# Side-chain swaps in a minibinder against a putative TPR protein from Ichthyocystis

Target, a putative tetratricopeptide repeat (TPR) protein from Ichthyocystis: MDKAKQDGENAESEFSDGDLFMSHLFNGGTLAEWEGRSPKLVEMFHYAAVKLYNSGRYDEAHKVFHELVRLNHLNPEYMFGLAACLQKKKKYINAANIYLSSILLDPGVSNIESSFRIAECLIVADKSLDQAEQYLEHVIKSCSGMDDLKNFKSVAEAKLDLLRRNRSSKEKSGGQEEKNKES

Starting minibinder: SKEERRKKLAIWLNFTQLSLKEAEERLKDLIENGGDEDDIFEVELAIKTFKRIIKEYLKIQKELDND

All structures and outcomes here came from comparing computer predictions, and none was measured.

## V43A

Swapping valine for alanine at position 43, in the binder's second helix, gave a variant that underperformed the starting design by a wide margin in silico. Val43 had only grazed the target's Asn94, and Ala43 made no consistent contact. The other losses were in the first helix, where Thr16 left target Leu104 and Glu22 lost its hydrogen bonds to target Ser128 and Gln131. The valine may have helped hold the binder's helices in register, since its own faint contact hardly explained the drop.

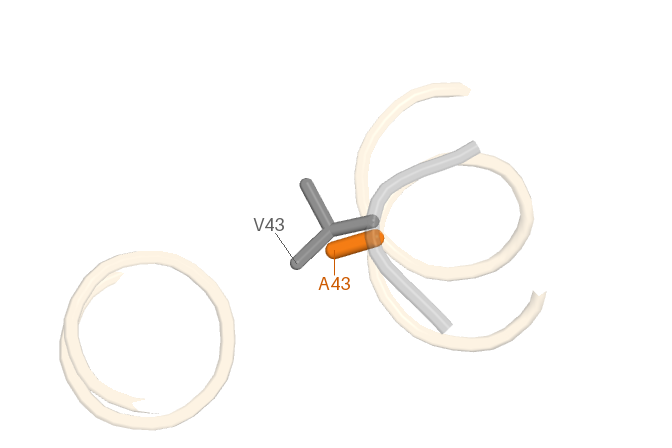
V43A with the old binder overlaid on the new pose, old side chain in gray and new in orange; target residues, blue in the close-ups, are too distant to appear here. Only one of the repeated predictions is pictured each time, with dashes for its possible hydrogen bonds; a bond that most other predictions lack is treated as absent in the text.

## E42A

In silico, the second-helix swap E42A badly underperformed the parent, which was still the starting design. Glu42 had hydrogen-bonded to the target's His62 and Asn94 while resting against Leu86. Alanine merely leaned on Asn94, and farther away the binder's Trp12 lost contact with target Tyr135. This site probably needed both the reach of glutamate and its hydrogen-bond acceptors, and a methyl group offered neither.

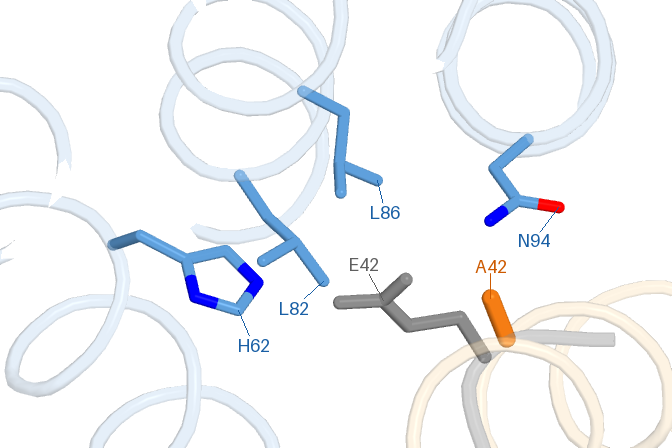
E42A among target His62, Leu82, Leu86 and Asn94.

## F15Y

F15Y added a hydroxyl to a ring in the first helix, and the variant heavily underperformed in silico. Phe15 had lain against the target's Gln134 and Tyr135. Tyrosine kept that packing and even hydrogen-bonded to Gln134, but the binder's Glu22 lost its bonds to target Ser128 and Gln131. Accommodating the hydroxyl may have nudged the helix out of place. Whatever the cause, an extra hydrogen bond did not make a better design.

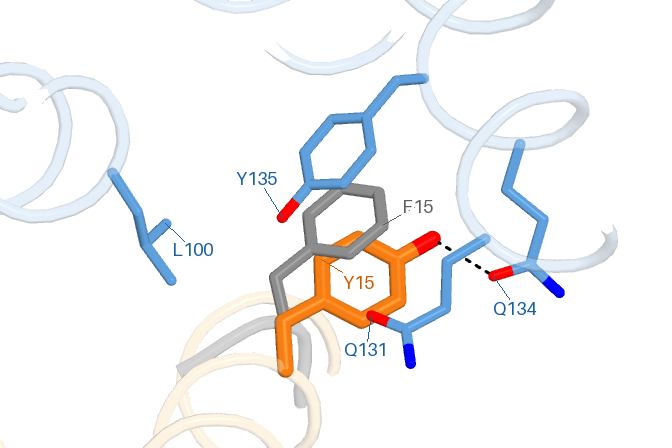
F15Y beside target Leu100, Gln131, Gln134 and Tyr135.

## A46M

With methionine replacing Ala46 in the second helix, the design underperformed severely in silico. The alanine had sat against the target's Asn97, whereas the variant could not be placed on the target with any confidence. A methyl group in direct contact suggests a close approach between helices, likely leaving too little room for a long side chain.

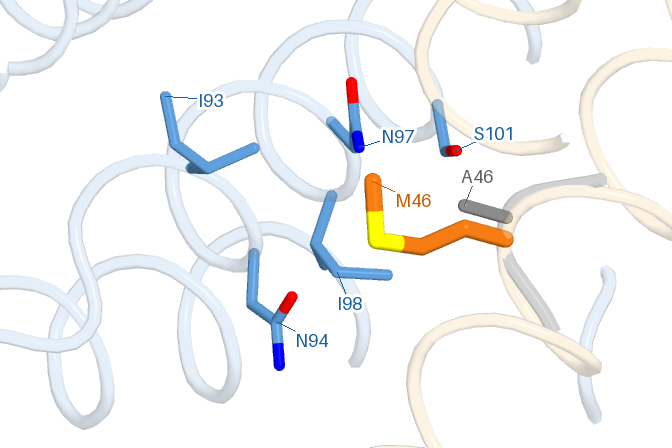
A46M overlaid on the parent's pose, with target Ile93, Asn94, Asn97, Ile98 and Ser101.

## F41S

The F41S variant, also changed in the second helix, greatly underperformed the parent in silico. Phe41 had packed against the target's His66 and Arg70, whose flat imidazole and guanidinium groups make good partners for an aromatic ring. Serine found no lasting contact, and the binder settled into a different pose. The ring therefore seemed to help fix the binder's position.

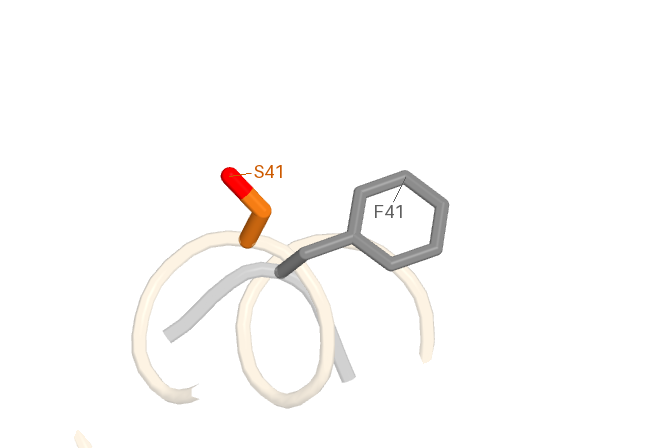
F41S with the old binder overlaid on the new pose, where no target residue is near enough to be drawn.

## A23W

Putting tryptophan at position 23 of the first helix led to steep underperformance in silico. Ala23 had just brushed the target's Asn97, and with Trp23 no reliable pose emerged. A light contact need not mean spare room: the indole may have crowded either the target or the binder's own second helix.

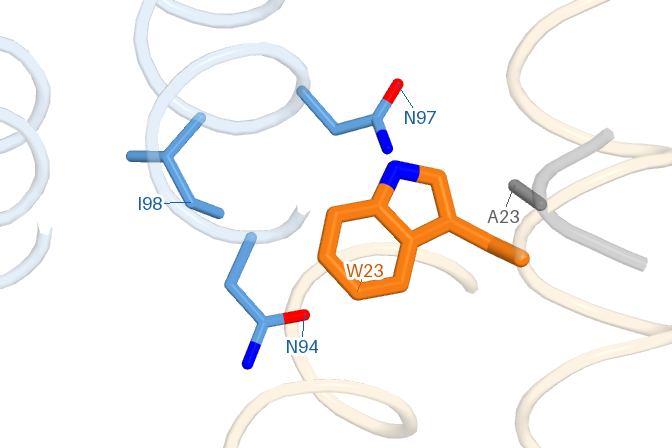
A23W next to target Asn94, Asn97 and Ile98.

## F50L

F50L kept this second-helix position hydrophobic, and it underperformed by a long way in silico. Phe50 had stretched across the target's Asn97, Leu100 and Leu104, while the leucine variant had no dependable placement. Hydrophobicity alone was apparently not enough, perhaps because a shorter, branched side chain could not cover the patch as a broad ring did.

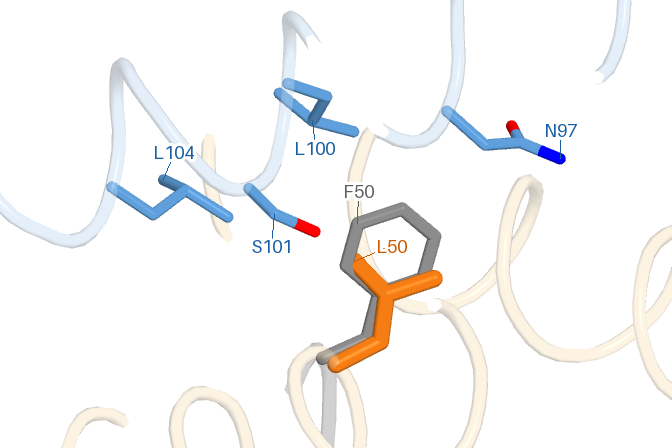
F50L facing target Asn97, Leu100, Ser101 and Leu104.

## D38Q

Glutamine in place of Asp38, early in the second helix, underperformed in silico, though less drastically than the preceding swaps. Asp38 had lightly touched the target's His62 and His66. Gln38 instead packed against His138 and hydrogen-bonded to Ser142, so its contacts belonged to a different pose on another part of the target. A short acidic side chain near the histidines may have helped favor the original arrangement.

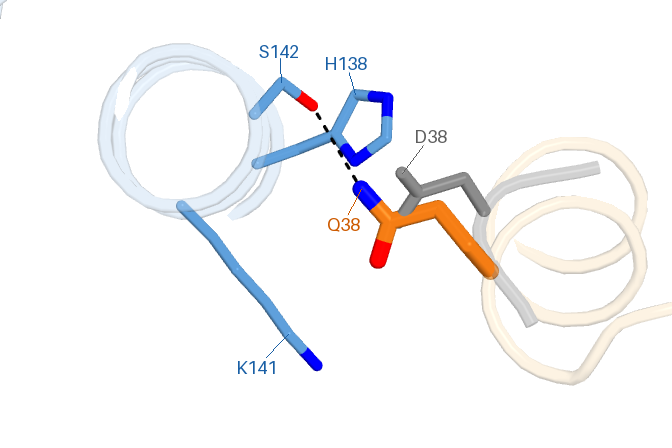
D38Q with the old binder overlaid on the new pose, near target His138, Lys141 and Ser142.

## A46G

A46G removed the side chain at position 46, and this variant sharply underperformed in silico. The parent's methyl group had rested on target Asn97, and without it the predicted pose was unreliable. Glycine offers little packing surface and also tends to destabilize helices. Together with A46M, this suggested a tight spot that suited a small, helix-forming residue.

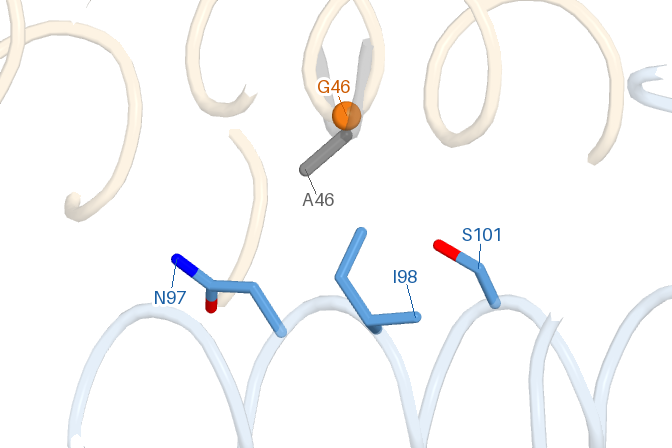
A46G overlaid on the parent's pose, with target Asn97, Ile98 and Ser101.

## E22T

The first-helix swap E22T outperformed the parent in silico and was carried forward. Glu22 had hydrogen-bonded to Ser128, in a target loop, and to Gln131, whereas Thr22 had no persistent partner. The contacts did not explain the gain. Possibly those bonds failed to repay the cost of immobilizing and desolvating a long, charged side chain. The result also cast doubt on their loss as the reason V43A and F15Y fared poorly.

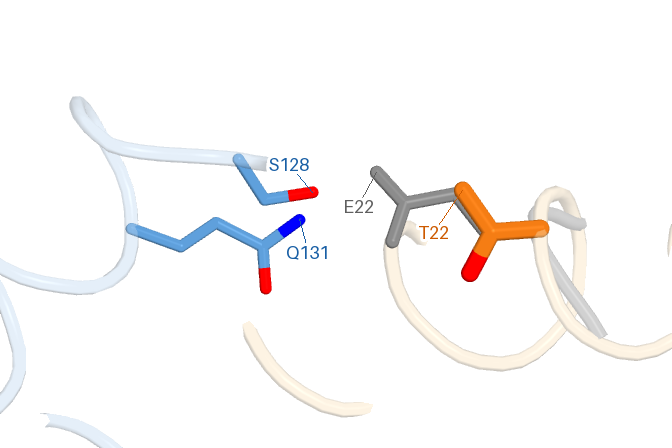
E22T near target Ser128 and Gln131.

## F41N

Made on the new parent carrying Thr22, F41N underperformed markedly in silico. The phenyl ring had covered the target's His66 and Arg70, but the asparagine variant yielded no trustworthy pose. As with serine, a small polar group seemed a poor substitute for ring packing, even one capable of hydrogen bonding.

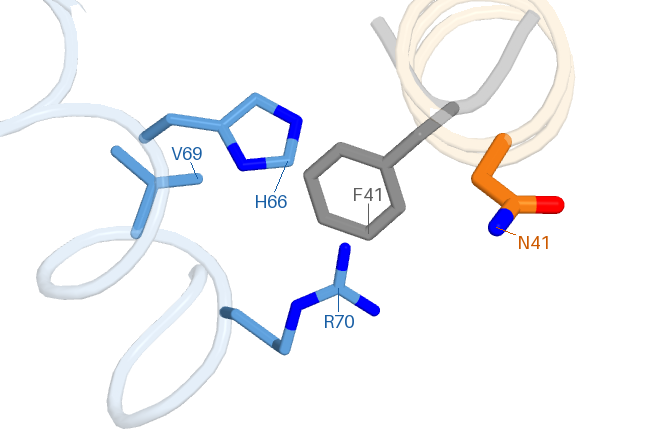
F41N overlaid on the parent's pose, with target His66, Val69 and Arg70.

## F41Y

Tyrosine at the same position also underperformed the parent by a large margin in silico. Tyr41 packed against target His66 and Arg70 just as Phe41 had, so the contacts left the drop unexplained. The hydroxyl may have been crowded, or partly buried without a partner. Across serine, asparagine and tyrosine, the apparent preference was for a ring with no polar group attached.

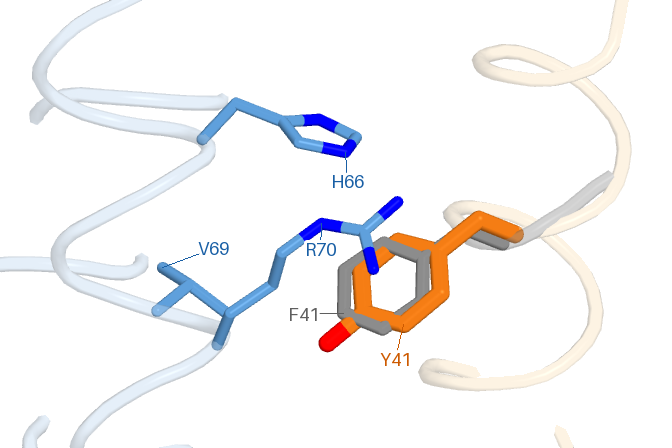
F41Y against target His66, Val69 and Arg70.

## I11L

Exchanging Ile11 for leucine in the first helix produced a variant that outperformed in silico and became the parent. Isoleucine had made no regular contact, while leucine just reached the target's His138. Moving the branch point away from the backbone may have brought a methyl group closer to the imidazole. Leucine also favors helices more than isoleucine does, which could have mattered as much as so light a touch.

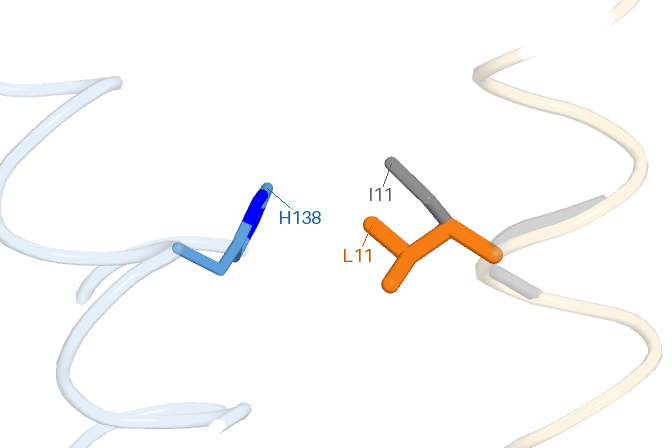
I11L beside target His138.

## E42H

On the parent with Leu11 and Thr22, E42H strongly underperformed in silico. Here Glu42 had been hydrogen-bonding to the target's His62, His66 and Asn94, as well as packing against Leu86. The histidine variant could not be positioned confidently. An imidazole can hydrogen-bond, but it is stiffer and carries no negative charge at neutral pH. Alongside E42A, this pointed to a specific need for the carboxylate and its reach.

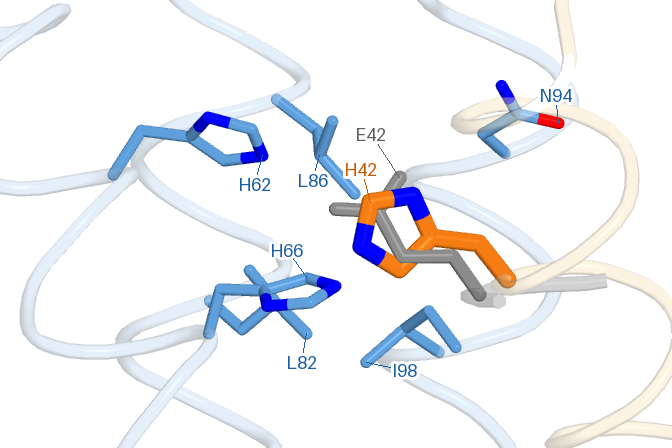
E42H among target His62, His66, Leu82, Leu86, Asn94 and Ile98.

## L18A

Trimming Leu18 to alanine in the first helix outperformed the parent in silico, and the swap was kept. Both residues packed against the target's Gln131. With alanine, the binder's Asn14 gained a hydrogen bond to target Gln134, and its Asp39 gained packing against target Lys91. The smaller side chain may have let the binder settle closer to a polar surface that offered leucine little reward.

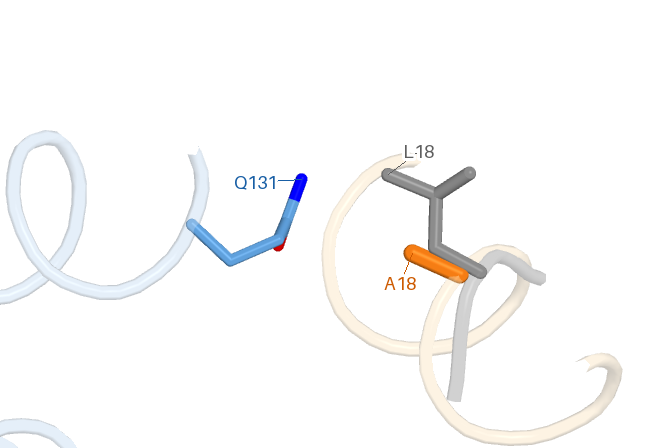
L18A against target Gln131.

## The final design

The best design combined E22T, I11L and L18A, all in the first helix. It far outperformed the starting design in silico, and its interface was predicted with confidence.

Final sequence: SKEERRKKLALWLNFTQASLKTAEERLKDLIENGGDEDDIFEVELAIKTFKRIIKEYLKIQKELDND

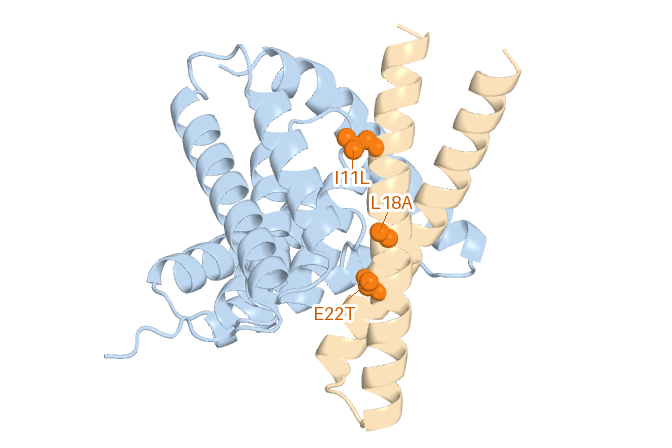
The final complex, with the target in pale blue, the binder in pale orange and the changed side chains as orange spheres.

## What this target wants from a binder

In the second helix, the predictions favored an unmodified phenyl ring at 41 against target His66 and Arg70, and glutamate at 42 bonding to target His62, His66 and Asn94. They also favored alanine at 46 against target Asn97, and phenylalanine at 50 over target Leu100 and Leu104. Asp38 and Val43 were worth keeping despite their faint starting contacts.

In the first helix, the preferred residues were phenylalanine at 15 against target Gln134 and Tyr135, and leucine at 11 beside target His138. Shorter side chains did better near target Gln131, with alanine at 18 and threonine at 22.

Other contacts looked important in the modelled complex but were never tested by a swap. The binder's Trp12 lay among target Leu100, Ile103, Asn111, Tyr135 and His138, its Asp39 formed a salt bridge with target Lys91, and its Leu45 met target His73 and Met79.

The predictions disfavored hydroxyls on the rings at 15 and 41, bulk at 23 and 46, glycine at 46, smaller side chains at 41, 43 and 50, and loss of the acids at 38 and 42. Close fit appeared to matter more than simply accumulating hydrogen bonds.